# A helical minibinder against a saccharopine dehydrogenase domain

A tryptophan near the N terminus marks one end of this site, in a hydrophobic patch of β-strands that adjoins a helix and several loops. The target was a saccharopine dehydrogenase NADP-binding domain-containing protein from Alphaproteobacteria, and the binder was an 84-residue minibinder. All structures and binding outcomes described here were predicted by computation, and none was measured.

Target sequence: MNWEVLVVGGGKIGRMVAVILQNAPEFNVTIADADEKMLAQVAELGIATKKVDVSNEVELLGALDGKNAVLSAAPYFLTPAIATAAKKAGANYFDLTEDVKSTKFVMDLAKDAKSAFMPQCGLAPGAYRIYPPPAANVV

Starting binder: DDDDDDDDEEEEEIAKLKAIFRQGYPTIVRHLGLEAEDEEEIEEYIERLAKLVAKVMKGIPSKRAAKLFFAIMQAVIFFNLLFN

Computed backbone of the complex, before any changes:
Amino acid sequence: MNWEVLVVGGGKIGRMVAVILQNAPEFNVTIADADEKMLAQVAELGIATKKVDVSNEVELLGALDGKNAVLSAAPYFLTPAIATAAKKAGANYFDLTEDVKSTKFVMDLAKDAKSAFMPQCGLAPGAYRIYPPPAANVV
Amino acid sequence: DDDDDDDDEEEEEIAKLKAIFRQGYPTIVRHLGLEAEDEEEIEEYIERLAKLVAKVMKGIPSKRAAKLFFAIMQAVIFFNLLFN
Repeated sequence: MNWEVLVVGGGKIGRMVAVILQNAPEFNVTIADADEKMLAQVAELGIATKKVDVSNEVELLGALDGKNAVLSAAPYFLTPAIATAAKKAGANYFDLTEDVKSTKFVMDLAKDAKSAFMPQCGLAPGAYRIYPPPAANVV
Repeated sequence: DDDDDDDDEEEEEIAKLKAIFRQGYPTIVRHLGLEAEDEEEIEEYIERLAKLVAKVMKGIPSKRAAKLFFAIMQAVIFFNLLFN
């Protein structure tokens, strides 16, 4: 069964994840961003797009409908909104943040979630400190 | 033996991780302050790192979630190669 993956943020990191995932048969990827010019650039790469204002919870939950996973490639201060919506939607949550406060929020949120929460999936700044992503509930 | 297929899959994942780390090695080594004087020491570090990441992936309960984590790691490494 293919996973439907929402990538929040159409910047360089989000695009790279989407391209890599499109080379794998297990995933269908949609990039969400509020910037229509950004989405046009993403669409030129053959990646599905959706215009979403992350600060609008109704829009965000709508974009997560039917999604198995969400990756936040958005600025860290948007983590609370995206992770909260992922929990409500029952989607598995991934992010790239190194911000300790945001990660702590995600860890607390995950304690009673029905889906997995995997903050801090990046390796670049602390490759010699490869920490396991915090364990979360598994379905 | 069915377990042989699982072992082969893990070895393949480790090999893919090593290839990715070799591509980003100059940036990673510089960032970590690693002072490798020969190719054997560098290869030993890459092996250790690949095994550590594979162990993290094995601890992820869903195979699809682990593959998604792997794709995210590839993107981060490539991003650093392009912009560092």

The binder's third helix initially ran from the target's Trp3 and Phe94 past Ile20 and Met16 to Lys12. Each candidate added mutations to the running best and was compared with it.

## The strands around Trp3

The first candidate put tyrosine in place of Phe21, glycine in place of Val56 and leucine in place of Phe69. Phe21 had no steady contact, Val56 grazed target Pro133, and Phe69 rested on target Cys121. The modelled interface deteriorated, and no reliable pose emerged. Glycine may have loosened the second helix, but the mutations could not be separated.

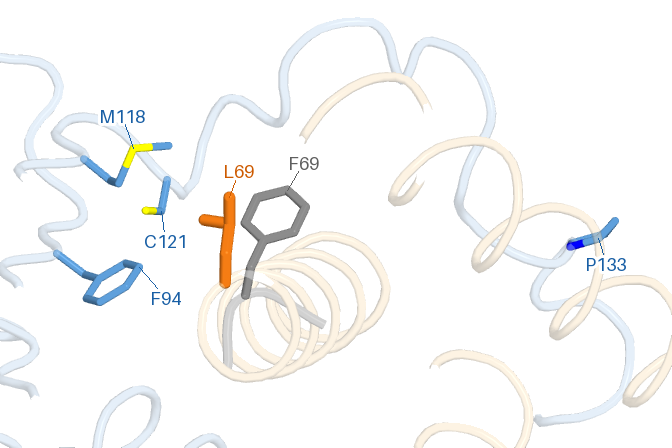
Leucine (orange) in place of binder Phe69 (gray), with target Phe94, Met118, Cys121 and Pro133 (blue). Throughout, dashed lines are the polar contacts of just the one model drawn; only those that persist from model to model count as bonds in the text.

Next came leucine in place of Ala65, which touched target Trp3, and isoleucine in place of Leu68, which touched target Trp3, Val5, Leu21, Phe27 and Phe94. The modelled interface improved, making this the running best. The pose shifted: Leu65 reached target Asn92 and Phe94 as well as Trp3, while Ile68 kept only the aromatic partners. The pair probably fitted the strands better.

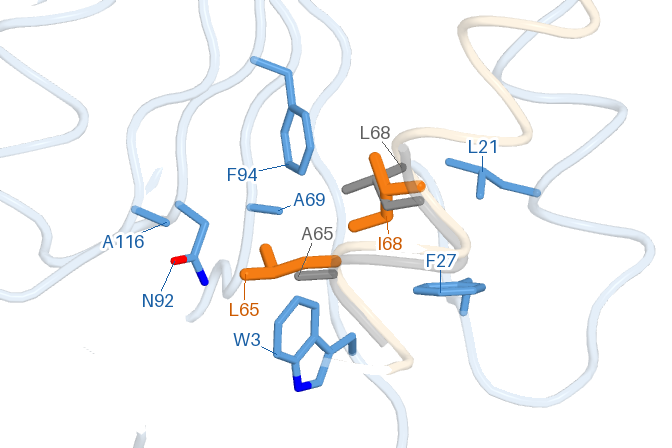
Leucine in place of Ala65 and isoleucine in place of Leu68, with target residues including Trp3, Phe27, Asn92 and Phe94.

## The helical face from Lys12 to Ile20

In the binder's first helix, valine in place of Ile28 accompanied lysine in place of His31. Neither old residue had a steady contact. Together they improved the modelled interface and were kept. Val28 settled on target Met16 and Ile20, and Lys31 lay against target Val19 and Leu45, hydrogen-bonding to the latter's backbone. Engaging another binder helix probably explained the gain.

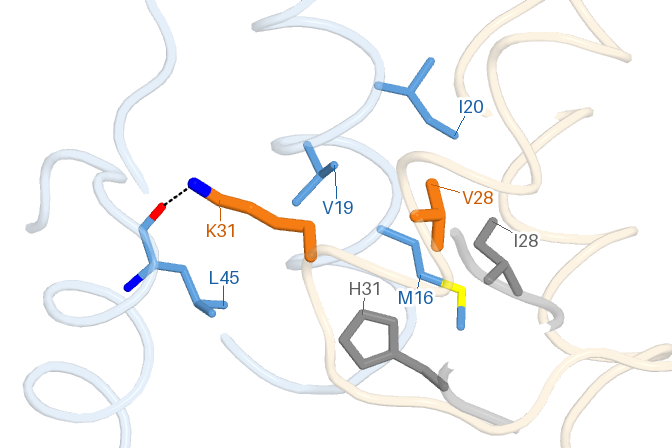
Valine in place of Ile28 and lysine in place of His31, with the old binder overlaid on the new pose beside target Met16, Val19, Ile20 and Leu45.

The following candidate had valine in place of Lys55, which made no steady contact, and valine in place of Ala75, which sat on target Met16 and Val17. The modelled interface deteriorated. Val75 added target Ile13, but the binder's Val28 lost Met16 and its Lys31 lost Leu45. A branched side chain may have crowded a close approach between helices.

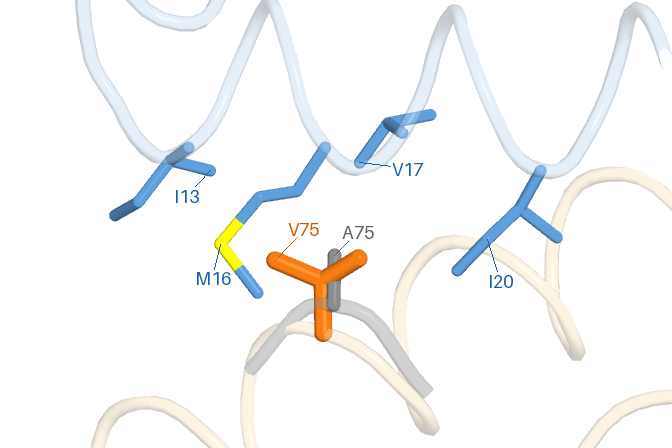
Valine in place of Ala75, with target Ile13, Met16, Val17 and Ile20.

## The rim and the loop around Cys121

Three mutations followed: phenylalanine in place of Leu34, lysine in place of Arg64 and isoleucine in place of Leu65. On the target, Leu34 brushed Met16, Arg64 touched Trp3 and Phe27 and bonded to the Met1 backbone, and Leu65 covered Trp3, Asn92 and Phe94. The modelled interface was essentially unchanged, so the running best stood. Phe34 reached target Lys12, and the two conservative replacements kept the old contacts, but binder Lys31 lost its hydrogen bond. Gains and losses may have cancelled.

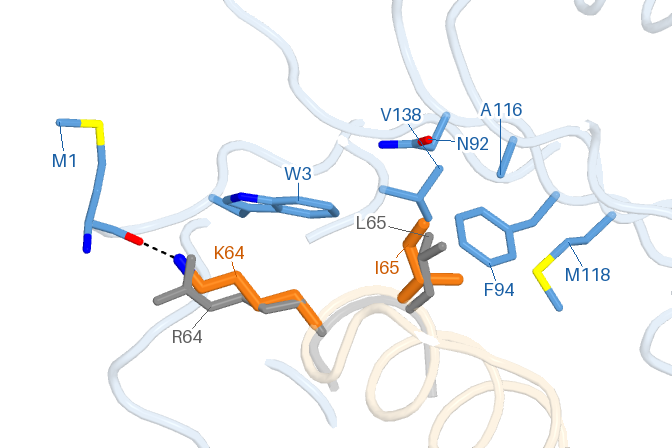
Isoleucine in place of Leu65 and lysine in place of Arg64, with target residues including Met1, Trp3, Asn92 and Phe94.

Glycine in place of Leu52, which skimmed target Ala124, was paired with serine in place of Ala75, the neighbour of target Met16 and Val17. This time the modelled interface deteriorated. Ser75 hydrogen-bonded to the Val17 backbone, but Gly52 only grazed target Pro125 and binder Lys31 let go of Leu45. A hydroxyl may suit this nonpolar spot poorly, and glycine tends to destabilize helices.

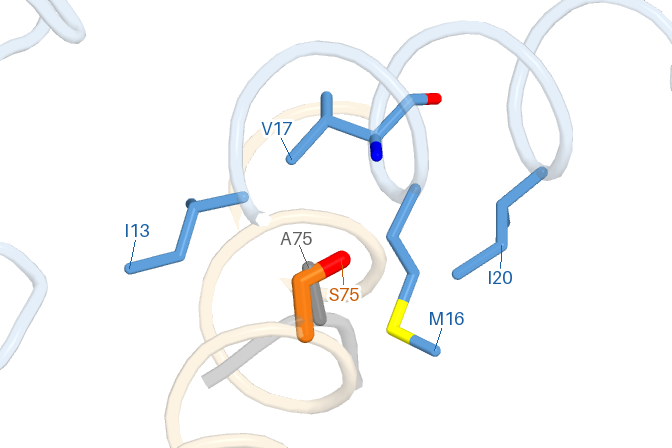
Serine in place of Ala75, with target Ile13, Met16, Val17 and Ile20.

Another candidate combined serine in place of Asp1, which had no steady contact, with isoleucine in place of Leu52, still just brushing target Ala124. The modelled interface improved, and both were carried forward. Ile52 packed against target Pro125 while Ser1 stayed unengaged, so the nonpolar contact with the proline ring was the likelier cause.

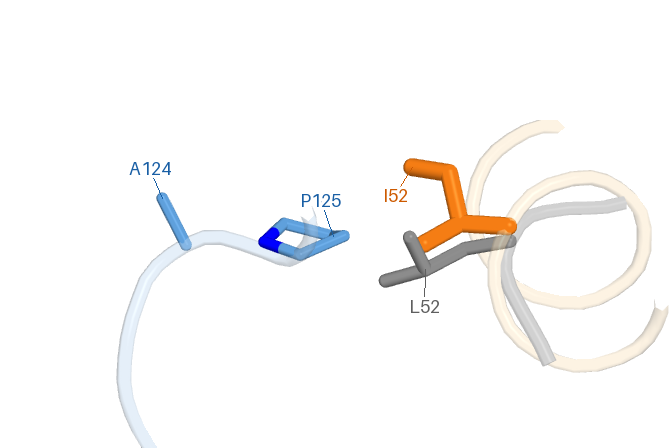
Isoleucine in place of Leu52, with target Ala124 and Pro125.

Tryptophan in place of Phe69, then lying on target Met118 and Cys121, came with phenylalanine in place of Gln74, which lay on target Ile20. A sharp deterioration of the modelled interface followed. Trp69 added target Pro125 and Tyr128, and Phe74 kept Ile20, but binder contacts with target Val19, Leu45 and Glu26 disappeared. The extra bulk may have displaced the binder.

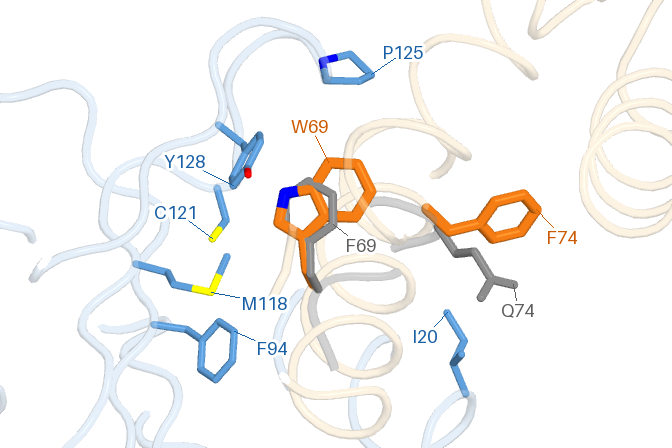
Tryptophan in place of Phe69 and phenylalanine in place of Gln74, with target residues including Ile20, Met118, Cys121 and Tyr128.

## The aromatic patch and its flanks

The next candidate placed lysine in place of Arg64, tyrosine in place of Leu65 and arginine in place of Gln74. The old residues touched, respectively, the target's Met1, Trp3 and Phe27; Trp3, Asn92 and Phe94; and Ile20. The modelled interface deteriorated severely, leaving no trustworthy pose. Lys64 had appeared earlier without net harm, so suspicion fell on the tyrosine's bulk or the arginine's charge.

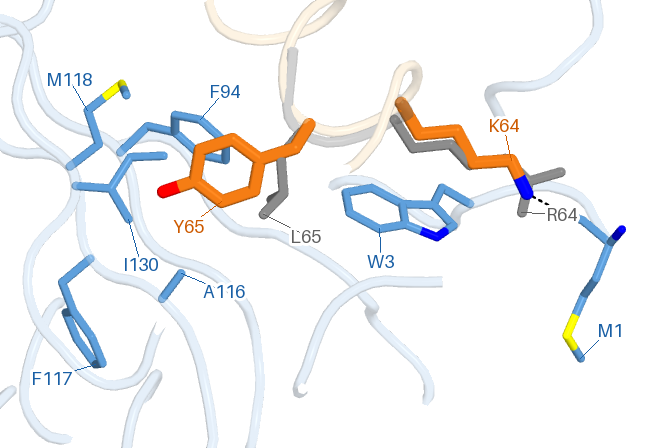
Tyrosine in place of Leu65 and lysine in place of Arg64, with target residues including Met1, Trp3, Phe94 and Met118.

Phenylalanine in place of Lys31 was then tried with leucine in place of Ile68. Lys31 held target Val19 and Leu45, and Ile68 touched target Trp3, Phe27 and Phe94. Here the modelled interface deteriorated greatly. Leu68 regained target Val5 and Leu21, while Phe31 kept the packing but could not supply lysine's hydrogen bond. The missing bond, leucine's different shape or both may have been responsible.

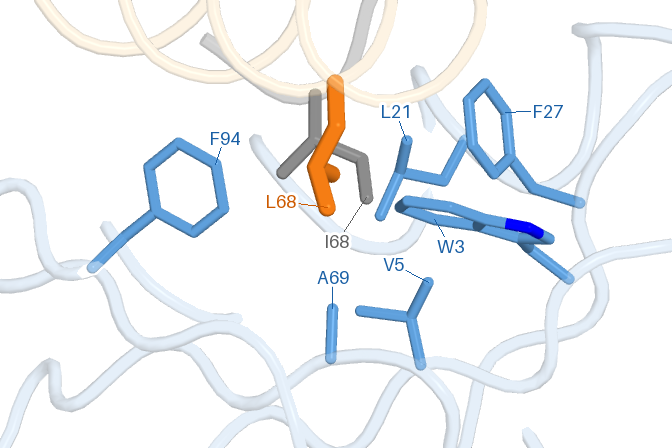
Leucine in place of Ile68, with target residues including Trp3, Val5, Leu21, Phe27 and Phe94.

A further candidate carried leucine in place of Thr27, tyrosine in place of Phe69 and tyrosine in place of Ile77. Thr27 grazed target Asn23, Phe69 covered target Met118 and Cys121, and Ile77 had no steady partner. The modelled interface improved, giving a new running best. Leu27 packed on target Val19 and Asn23, Tyr69 kept its predecessor's partners, and Tyr77 remained unengaged. Binder Met73 also gained target Gly122. The added packing plausibly helped, though no mutation could be singled out.

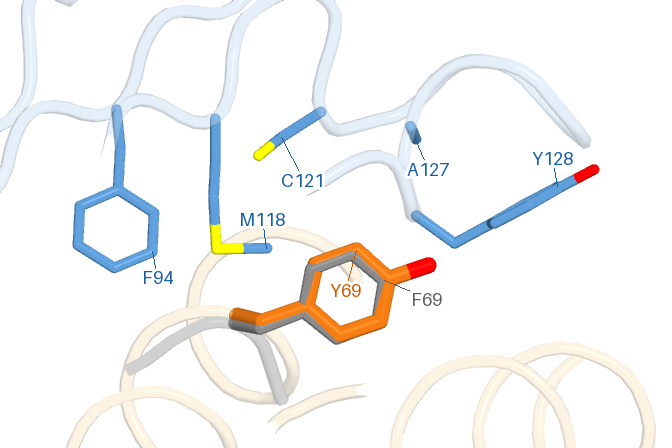
Tyrosine in place of Phe69, with target Phe94, Met118, Cys121, Ala127 and Tyr128.

Tyrosine in place of Leu65, which lay on target Trp3, Asn92 and Phe94, was now joined by serine in place of Tyr69, which lay on target Met118 and Cys121. The modelled interface deteriorated markedly. Tyr65 spread to target Ala116, Met118 and Ile130 and hydrogen-bonded to Asn92, but Ser69 made only glancing contacts. Both candidates with Tyr65 fared badly, suggesting that it was too large, although losing the ring at 69 may also have mattered.

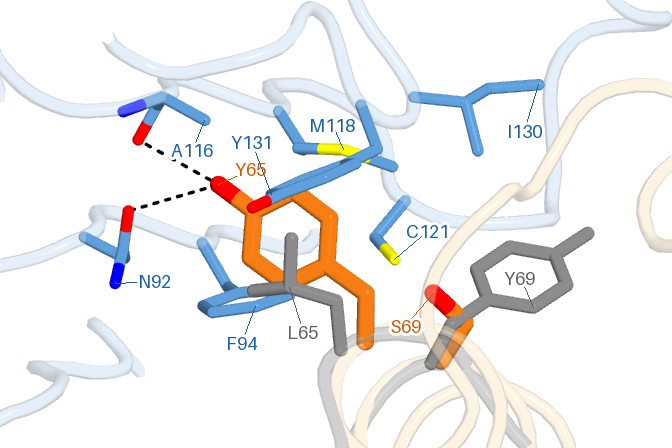
Tyrosine in place of Leu65 and serine in place of Tyr69, with target residues including Asn92, Phe94, Met118 and Cys121.

## Gly122 and the helix around Val19

Serine in place of Met73, which rested on target Gly122, was tested alone. It caused the modelled interface to deteriorate. Ser73 had no steady contact, presumably being too short to reach the backbone that glycine leaves exposed.

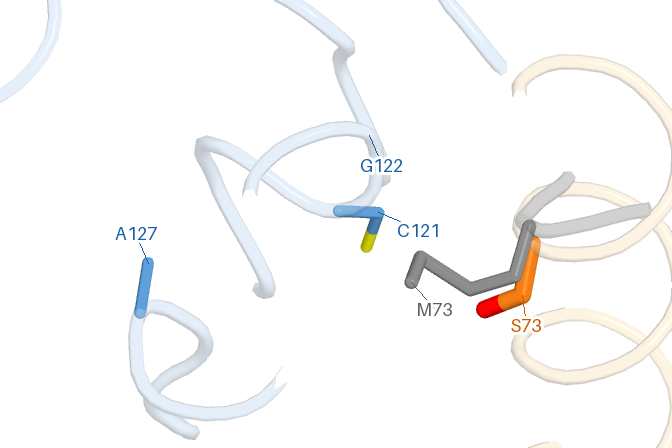
Serine in place of Met73, with target Cys121, Gly122 and Ala127.

Another single mutation put valine in place of Leu27, which touched target Val19 and Asn23. The modelled interface held about level, and leucine stayed. Val27 kept only Asn23, and binder Val28 lost target Met16, so those particular contacts seemed dispensable.

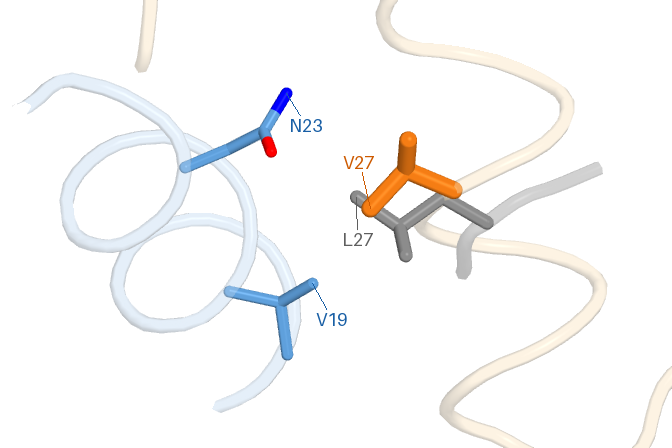
Valine in place of Leu27, with target Val19 and Asn23.

Isoleucine in place of Val28, which touched target Met16 and Ile20, came with tyrosine in place of Ala75, which touched target Met16 and Val17. The deterioration in the modelled interface was large. Tyr75 added target Ile13 and Leu96, but Ile28 lost Met16, and the binder's Leu27, Leu32 and Ile72 each lost a partner. The ring may have wedged the helices apart.

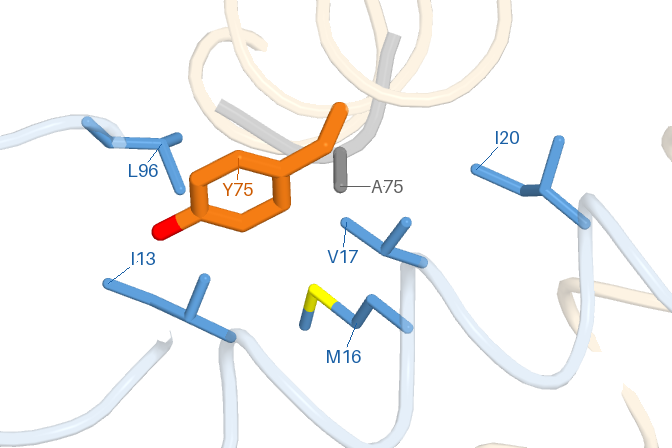
Tyrosine in place of Ala75, with target Ile13, Met16, Val17, Ile20 and Leu96.

Aspartate in place of Gly24, which had no steady contact, was the sole mutation in the next candidate. The modelled interface improved, and this became the running best. Asp24 only brushed target Ile20 and Asn23, while binder Tyr69 gained target Tyr128. These contacts explained little; replacing a flexible glycine may have steadied the first helix.

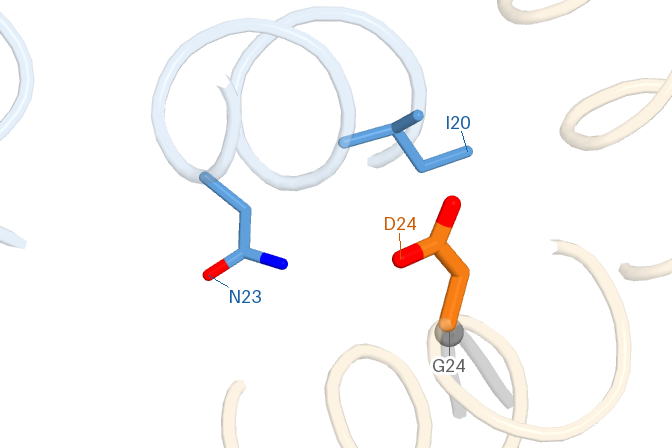
Aspartate in place of Gly24, with target Ile20 and Asn23.

Aspartate in place of Glu39, which had no steady partner, was combined with lysine in place of Met73, still on target Gly122. With these, the modelled interface deteriorated. Lys73 hydrogen-bonded to the backbone of target Cys121 and Leu123, but binder Ile72 lost target Leu96. The bonds may not have repaid the cost of partly burying a charge.

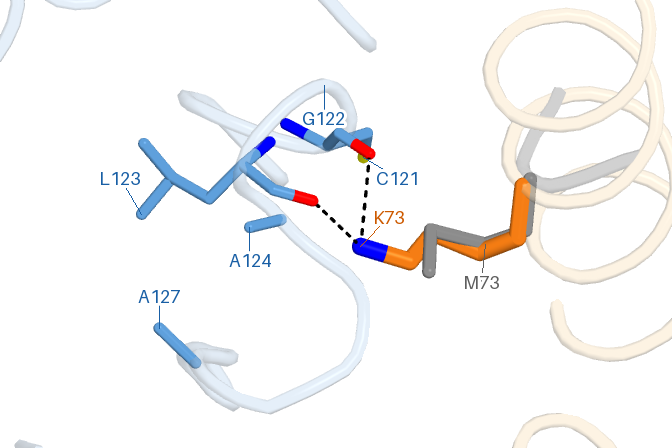
Lysine in place of Met73, with target Cys121, Gly122, Leu123, Ala124 and Ala127.

## What the site asks of a binder

The overall best was the candidate that introduced Asp24. Its modelled interface was confidently predicted and greatly improved over the start. It also retained Ser1, Leu27, Val28, Lys31, Ile52, Leu65, Ile68, Tyr69 and Tyr77.

Final binder: SDDDDDDDEEEEEIAKLKAIFRQDYPLVVRKLGLEAEDEEEIEEYIERLAKIVAKVMKGIPSKRLAKIYFAIMQAVYFFNLLFN

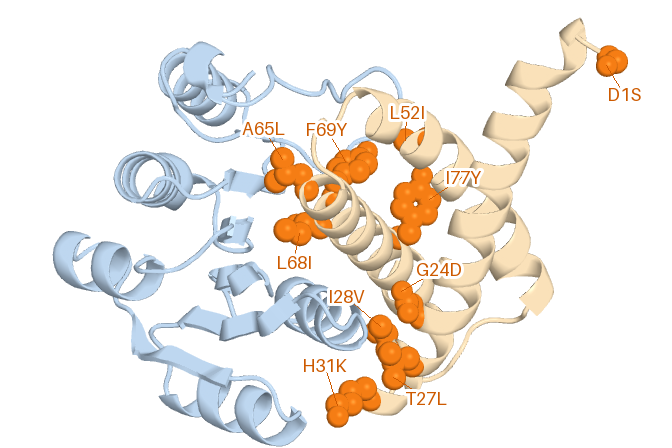
The final complex, with the target pale blue, the binder pale orange and side chains that differ from the start as orange spheres.

The predictions favored a largely hydrophobic third helix, with aliphatic Leu65 and Ile68 on the target's Trp3 and Phe94, tyrosine at 69 over target Met118 and Cys121, methionine at 73 on target Gly122, and alanine at 75 against target Met16 and Val17. Binder Ile72 and Phe79, and the salt bridge from binder Lys67 to target Glu26, also formed part of the interface but were never varied.

On the flanks, the predictions favored leucine or valine at 27, valine at 28, a lysine at 31 able to bond to the target's Leu45 backbone, isoleucine at 52 beside target Pro125, and aspartate over glycine at 24.

They disfavored serine at 73 and, on evidence from combined mutations, lysine at 73, tyrosine at 65, leucine, serine or tryptophan at 69, valine, serine or tyrosine at 75, and new glycines in the second helix. Extra contacts at one position often came with losses elsewhere, and the predictions favored side chains that let the first and third helices rest on the target together.